The target is a phage tail assembly protein from Enterobacteriaceae, or possibly one domain of it, and the binder is a nanobody.

Target sequence: MESENTIILKKPITAHGEELKELTFREPTGKDIRKNGWPYTMSAGGNIILSGPVIAAYIQDLAGVNPAAVDSMHPTDVNTVGWKIAGFFLVD

Starting nanobody: QVQLVESGGGLVQAGDSLRLSCAASGRTFRLGIIGWFRQALGKEREFVAVIIGRIGSTYYTDSVKGRFTISRDNAKNTVYLQMNSLKPEDTAVYYCARLEFKEGLNLFDPREYDYWGQGTQVTVSS

In silico complex, binder last:
């Protein structure tokens, strides 16, 4: 059973010498916002637009993985995880 | 199933204030993304205000900025729309709506919202 804060990766990655088939995210705090900023912007028309560089920083901090691991992620996985991360801010 | 019930509408004079309430009930743990929309006679439903996230960030359509305030009380599962300095142009049926989180969101688009209240009429006479 997949936990609410765990995302199964379409393509496994290697982090800290281990193969990871999933990432588990802690909830962000005010410190994370101070460090990284917001993971999205809103257009004048109300569209939520993910901020790729900010998403990458949140993946490192919330899932505890190194930059090289994030860089190796499949783009589809980054998108799925990006919306999960944005969700921490857009819903309670 | 989530149920939303608006209240607080009525007939008022230009310059008056009203507070609308949106009570949420059903199978949700939290209020989520709640927006207010309005529909004037002969027009499409339009975005008014939305409150999002744990911090309660708020966004408004330009014509109501500075006059309307959206807020929430999580203990009561209720969202409010305080409407000050009402104008005849504000006359409409006001709806609250809840958006289920998903990829690719537009918070101002009524077609994105999954649950709607029945609406409450606000009429502002000159």
């Amino acid at each position: 059973m997949e936990s609410e804060n765990t995302i199964i990766l379409k393509k496994p990655i290697t982090a800290h010498g281990e193969e990871l088939k999933e990432l588990t995210f802690r909830e962000p705090t005010g410190k994370d916002i101070r460090k990284n900023g917001w993971p999205y912007t809103m257009s004048a028309g109300g569209n939520i637009i993910l901020s790729g560089p900010v998403i990458a920083a949140y993946i490192q901090d919330l899932a505890g993985v190194n930059p090289a691991a994030v860089d190796s992620m499949h783009p589809t996985d980054v998108n799925t995880v990006g919306w999960k991360i944005a969700g921490f801010f857009l819903v309670d | 199933q989530v149920q939303l019930v608006e209240s607080g509408g009525g007939l008022v004079q230009a310059g008056d204030s009203l507070r609308l309430s949106c009570a949420a009930s059903g199978r949700t743990f939290r209020l989520g993304i709640i927006g207010w929309f309005r529909q004037a006679l002969g027009k499409e439903r339009e975005f008014v205000a939305v409150i999002i996230g744990r911090i309660g960030s708020t966004y408004y359509t330009d014509s109501v900025k500075g006059r309307f305030t959206i807020s929430r009380d999580n203990a009561k599962n209720t969202v409010y729309l305080q409407m000050n300095s009402l104008k005849p142009e504000d006359t409409a049926v006001y709806y609250c709506a809840r958006l289920e989180f998903k990829e690719g969101l537009n918070l101002f688009d009524p077609r994105e919202y999954d649950y709607w209240g029945q609406g409450t009429q606000v009429t502002v006479s000159s």

The target's site combines a helical stretch around Trp83, Gly87 and Leu90, strand residues such as Met42, Gly46 and Ile48, the loop at Ala44 and Gly45, and the terminal Val91 and Asp92. Numbering is sequential along each chain. All structures and binding changes here are a model's predictions, not observations. Each candidate mutates the parent sequence, the best nanobody so far, and is compared with it.

Q: What does Ile55→Tyr + Glu103→Phe do?

A: Predicted affinity is lower, so the parent stays. In CDR2, Tyr55 rests against the target's Trp38 and Phe89, where isoleucine only grazed Trp38. In CDR3, Phe103 meets the target's Trp83, as glutamate did. These contacts do not explain the loss.

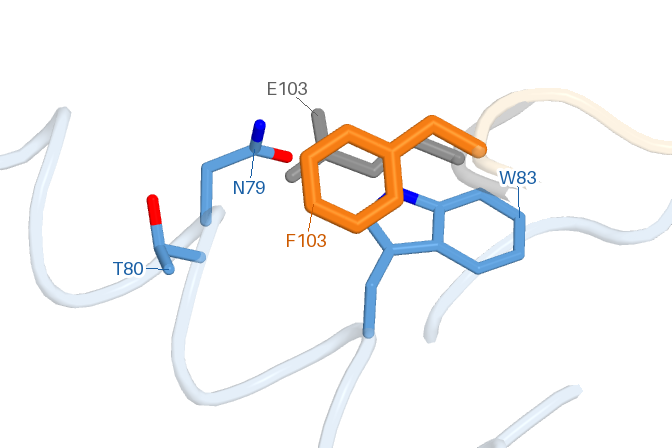
Glu103→Phe near the target's Asn79, Thr80 and Trp83, with the old side chain gray, the new one orange and target residues blue. In every panel, a dashed line is a polar contact in that particular model; the text follows the consensus of the predictions, so the two can differ.

Q: How does Ile33→Leu + Phe108→Trp fare?

A: It comes out behind in the prediction and is dropped. CDR1 position 33 switches from the target's Val91 to Leu90. In CDR3, Trp108 keeps phenylalanine's contacts with the target's Met42, Gly45 and Gly46 and adds Ala44. Either the shift or the bulkier ring could be responsible.

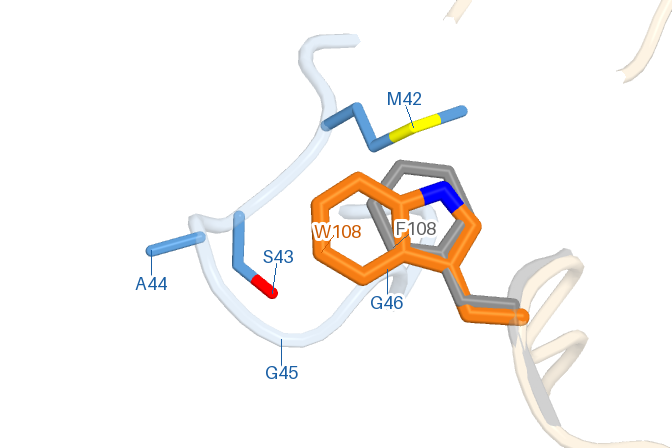
Phe108→Trp beside the target's Met42, Ala44, Gly45 and Gly46.

Q: What about Gly53→Ser + Phe101→Glu?

A: Predicted binding is reduced, and the parent stands. CDR2 position 53 loses its backbone hydrogen bond to the target's Leu90. In CDR3, Phe101 covered the target's Trp83, Gly87, Leu90 and Val91, whereas glutamate reaches only Val91. A charge probably suits this nonpolar patch poorly, despite new contacts from the binder's Ile52 and Arg54.

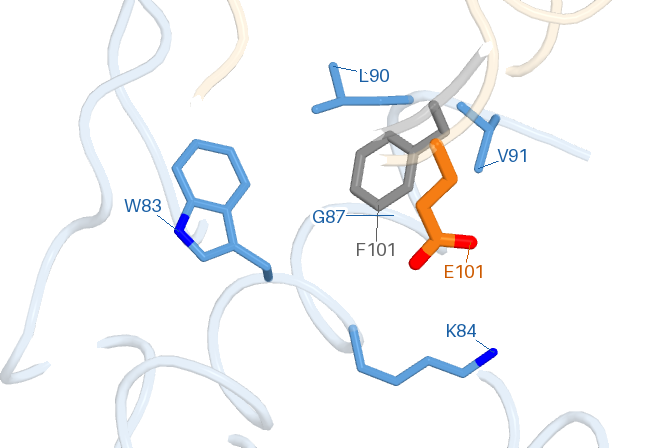
Phe101→Glu with the target's Trp83, Gly87, Leu90 and Val91.

Q: What follows from Ile33→Leu + Phe108→Val?

A: This candidate is much less likely to bind, by the model, and is discarded. It cannot be placed reliably on the target. Leu33 was also present with Trp108, so the steeper fall points to valine, probably too small to replace a ring lying across the target's Met42 and glycines.

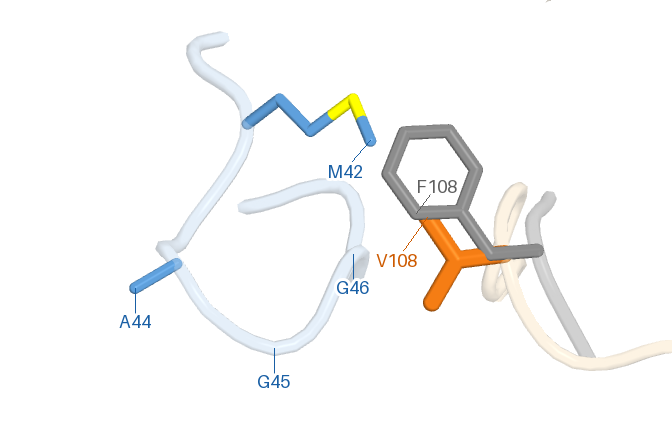
Phe108→Val with the target's Met42, Ala44, Gly45 and Gly46.

Q: How does Arg54→Lys + Leu105→Ile compare?

A: Predicted affinity is higher, and this becomes the parent. CDR2 position 54 trades a salt bridge with the target's Glu27 for contact with Asp92. In CDR3, Ile105 keeps leucine's packing and backbone hydrogen bond with the target's Ile48. Lysine suits the acidic chain end and isoleucine may favor a strand-like backbone, but their effects cannot be separated.

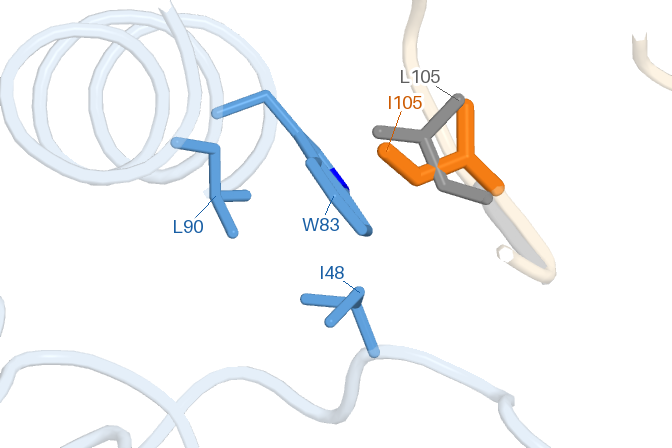
Leu105→Ile near the target's Ile48, Trp83 and Leu90.

Q: What happens with Tyr59→Phe + Asn106→Ile?

A: Predicted binding is sharply reduced, and the parent is kept. No dependable complex emerges. In the parent, CDR2's Tyr59 leans on the target's Met42, while CDR3's Asn106 hydrogen-bonds to the target's Asn47 and Gly45 backbone. Isoleucine lacks the polar amide, a plausible cause.

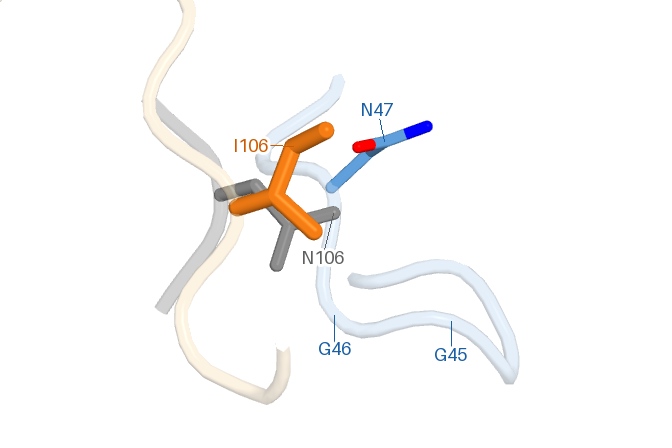
Asn106→Ile with the target's Gly45, Gly46 and Asn47.

Q: And Leu107→Phe + Phe108→Leu?

A: The swap is predicted to be deleterious and is not kept. CDR3 position 107 retains its backbone bond to the target's Gly46 and its Met42 contact, but leaves Ile48 for Gly46 and Asn47. Leu108 misses Met42. Contacts shift elsewhere too, and the binder's Gly53 loses its bond to the target's Leu90. The original order of side chains seems to fit better.

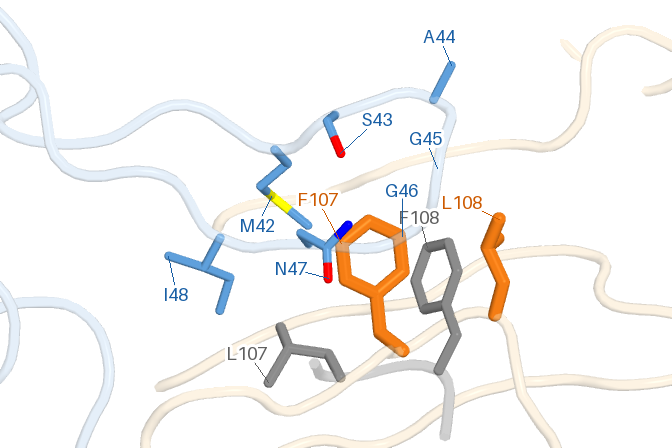
Leu107→Phe + Phe108→Leu along the target's Met42 to Ile48.

Q: Where does Tyr59→His + Phe108→Ala land?

A: It comes out far behind in the prediction, leaving the parent in place. The model finds no trustworthy binding arrangement. Both original rings touched the target's Met42, and a smaller polar ring plus a methyl group probably leave it poorly covered.

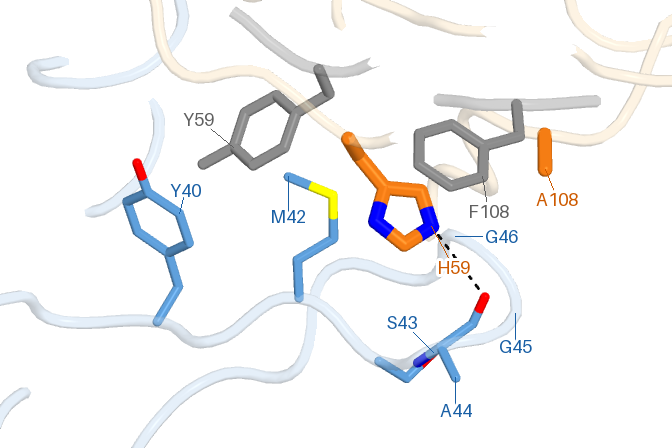
Tyr59→His + Phe108→Ala near the target's Tyr40, Met42, Gly45 and Gly46.

Q: What is the effect of Lys54→Val + Tyr59→Phe?

A: Predicted affinity is lower, so neither mutation is retained. Val54 touches the target's Phe89 and Val91 as well as Asp92, but has no charge to complement it. The binder's Gly32 gains a hydrogen bond, while Gly53 and Asn74 lose theirs. Phe59 still meets the target's Met42, suggesting that Asn106→Ile drove the earlier collapse involving Phe59.

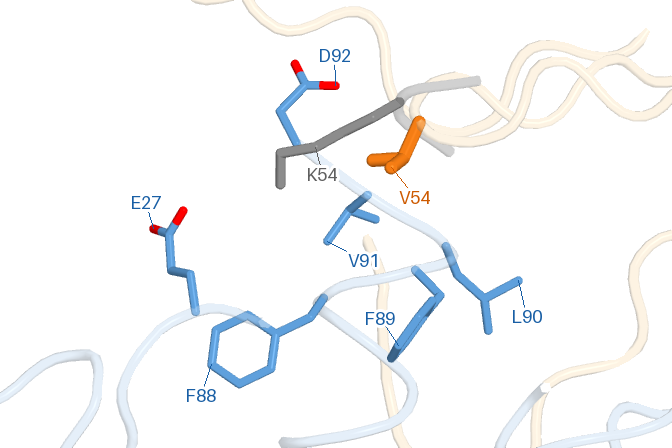
Lys54→Val near the target's Phe89, Val91 and Asp92.

Q: What does Phe101→Tyr + Gly104→Asn bring?

A: Predicted binding is improved, making this the new parent. Tyr101 preserves the ring's packing and adds hydrogen bonding to the target backbone at Trp83 and Gly87. CDR3 position 104 only brushes Trp83 either way, and the framework's Asn74 loses its bond to the target's Asp92. The tyrosine hydroxyl is the likelier source of the gain, though it is not tested alone.

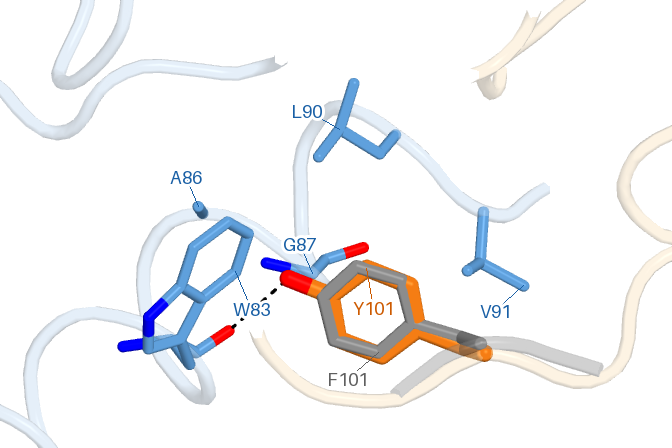
Phe101→Tyr against the target's Trp83, Gly87, Leu90 and Val91.

Q: How does the model judge Arg30→Met + Leu107→Pro?

A: The candidate is less likely to bind, by the model, and is set aside. CDR1 position 30 loses its hydrogen bond to the target's Asp92 backbone. Pro107 still touches the target's Met42 and Ile48, but the backbone bond to Gly46 disappears, plausibly because proline has no amide hydrogen to donate.

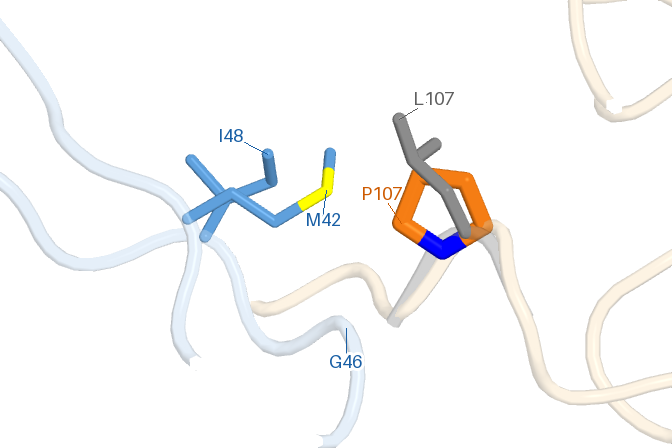
Leu107→Pro with the target's Met42, Gly46 and Ile48.

Q: What comes of Gly32→Arg + Ile52→Arg?

A: The pair is predicted to be deleterious, and the parent remains. In CDR2, Arg52 keeps contact with the target's Leu90 and adds hydrogen bonds to Tyr40 and the Phe89 backbone. However, CDR1 position 32 loses its backbone bond to the target's Asp92, and the framework's Arg72 loses its salt bridge there. A side chain at 32 may crowd the target's terminus.

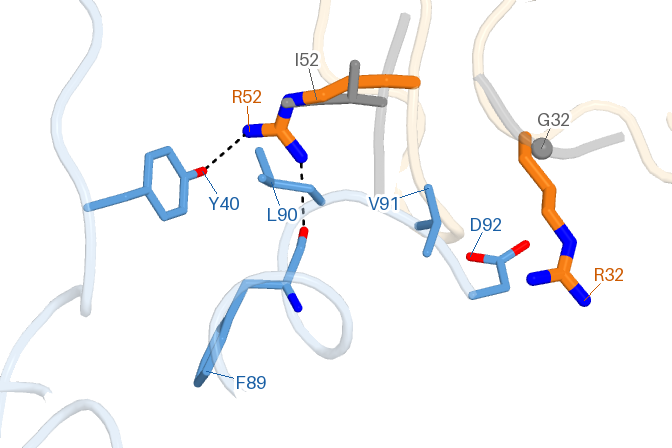
Gly32→Arg + Ile52→Arg near the target's Tyr40, Phe89, Leu90 and Asp92.

Q: What about Gly32→Ala + Tyr59→Leu?

A: Predicted affinity is much lower, and the candidate is dropped. Position 32 and the binder's Arg72 again lose their bonds to the target's Asp92, consistent with a preference for glycine. Leu59 still reaches the target's Met42, so the contacts do not fully explain the size of the fall.

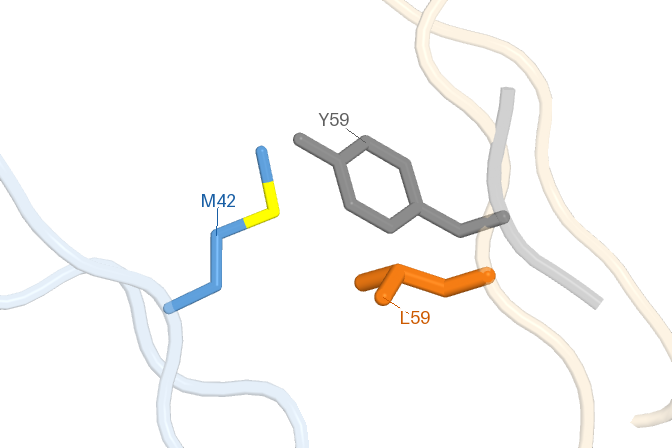
Tyr59→Leu beside the target's Met42.

Q: How does Arg30→Lys + Glu112→Asp turn out?

A: It comes out ahead in the prediction and becomes the parent. Lys30 only skims the target's Asp92, giving up arginine's hydrogen bond, while CDR3 position 112 has no lasting target contact before or after. The binder's Ile33 regains contact with the target's Val91, but the cause of the gain is unclear.

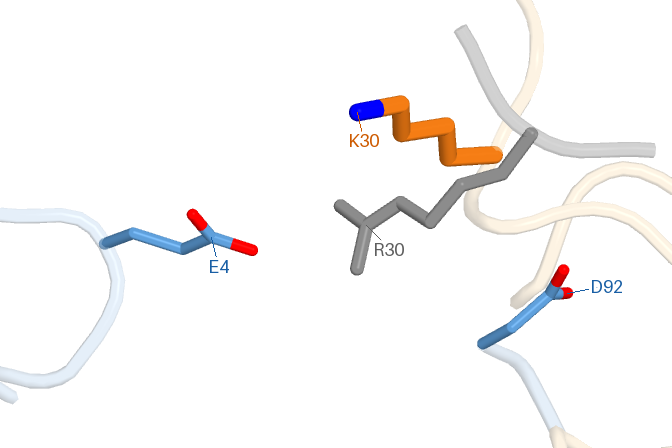
Arg30→Lys with the target's Glu4 and Asp92.

Q: What does Asn106→Arg + Phe108→Arg do?

A: Predicted binding is greatly reduced, so the parent is unchanged. Arg106 loses asparagine's hydrogen bonds and hardly reaches the target's Asn47, while Arg108 keeps only Gly45. The binder's Ile105 and Leu107 lose their backbone bonds, and Glu103 its bond to the target's Asn79. Long, charged side chains apparently pry CDR3 off this uncharged strand.

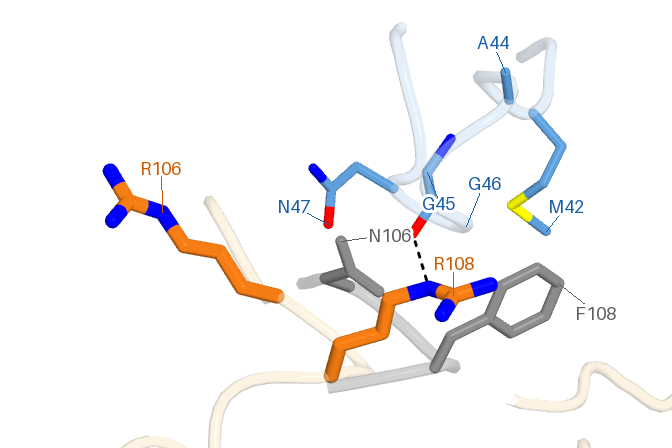
Asn106→Arg + Phe108→Arg near the target's Met42, Gly45, Gly46 and Asn47.

Q: And Tyr101→Leu + Lys102→Arg?

A: Predicted affinity is lower, and the parent is retained. Leu101 holds the target's Leu90 and Val91 but loses packing and hydrogen bonding at Trp83 and Gly87. CDR3 position 102 stays marginal to the interface, so the missing ring and hydroxyl probably matter more.

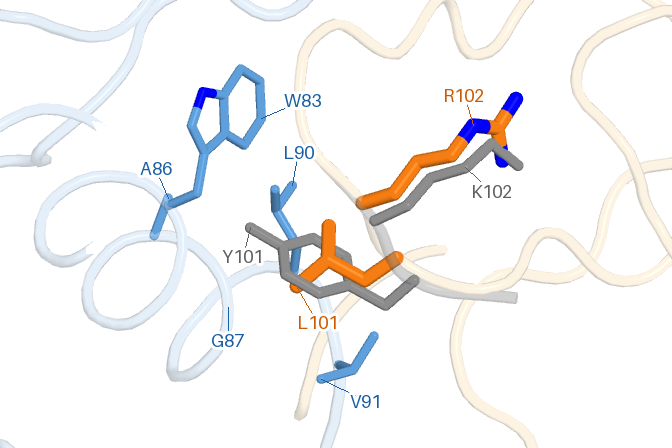
Tyr101→Leu + Lys102→Arg near the target's Trp83, Gly87, Leu90 and Val91.

The best design carries Arg30→Lys + Arg54→Lys + Phe101→Tyr + Gly104→Asn + Leu105→Ile + Glu112→Asp. It comes out far ahead of the starting nanobody in the prediction, with a confidently modelled interface.

Final nanobody: QVQLVESGGGLVQAGDSLRLSCAASGRTFKLGIIGWFRQALGKEREFVAVIIGKIGSTYYTDSVKGRFTISRDNAKNTVYLQMNSLKPEDTAVYYCARLEYKENINLFDPRDYDYWGQGTQVTVSS

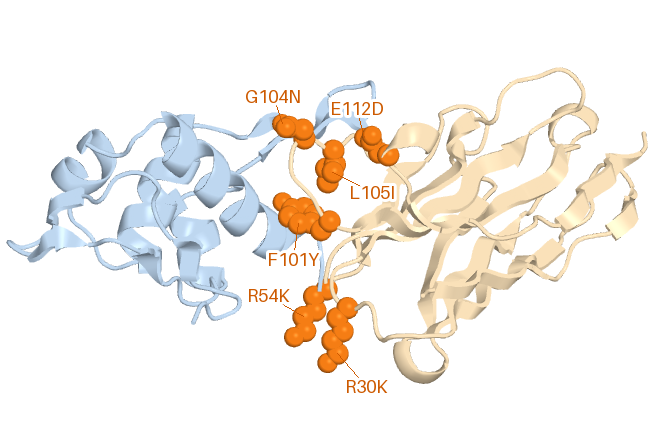
The final complex, with the target pale blue, the binder pale orange and side chains that differ from the start as orange spheres.

The predictions favor a CDR3 that grips both the target's helix and its strand. On the helix, they favor an aromatic ring at binder position 101, preferably tyrosine, with Glu103 alongside reaching the target's Asn79 and Trp83. Along the strand, they favor aliphatic Ile105 and Leu107, backbone-bonded to the target's Ile48 and Gly46, with a small polar amide at 106 between them. The binder's Phe108 and Tyr59 cover the target's Met42. Near the target's terminus, the favored binder has Ile33 against Val91, Lys54 beside Asp92, and glycines at 32 and 53.

Since mutations come in pairs, most single-position preferences remain inferences. With that caution, the predictions argue against small or charged residues at 108, losing the amide at 106, proline at 107, losing the ring at 59 or 101, and adding side chains at 32 or 53.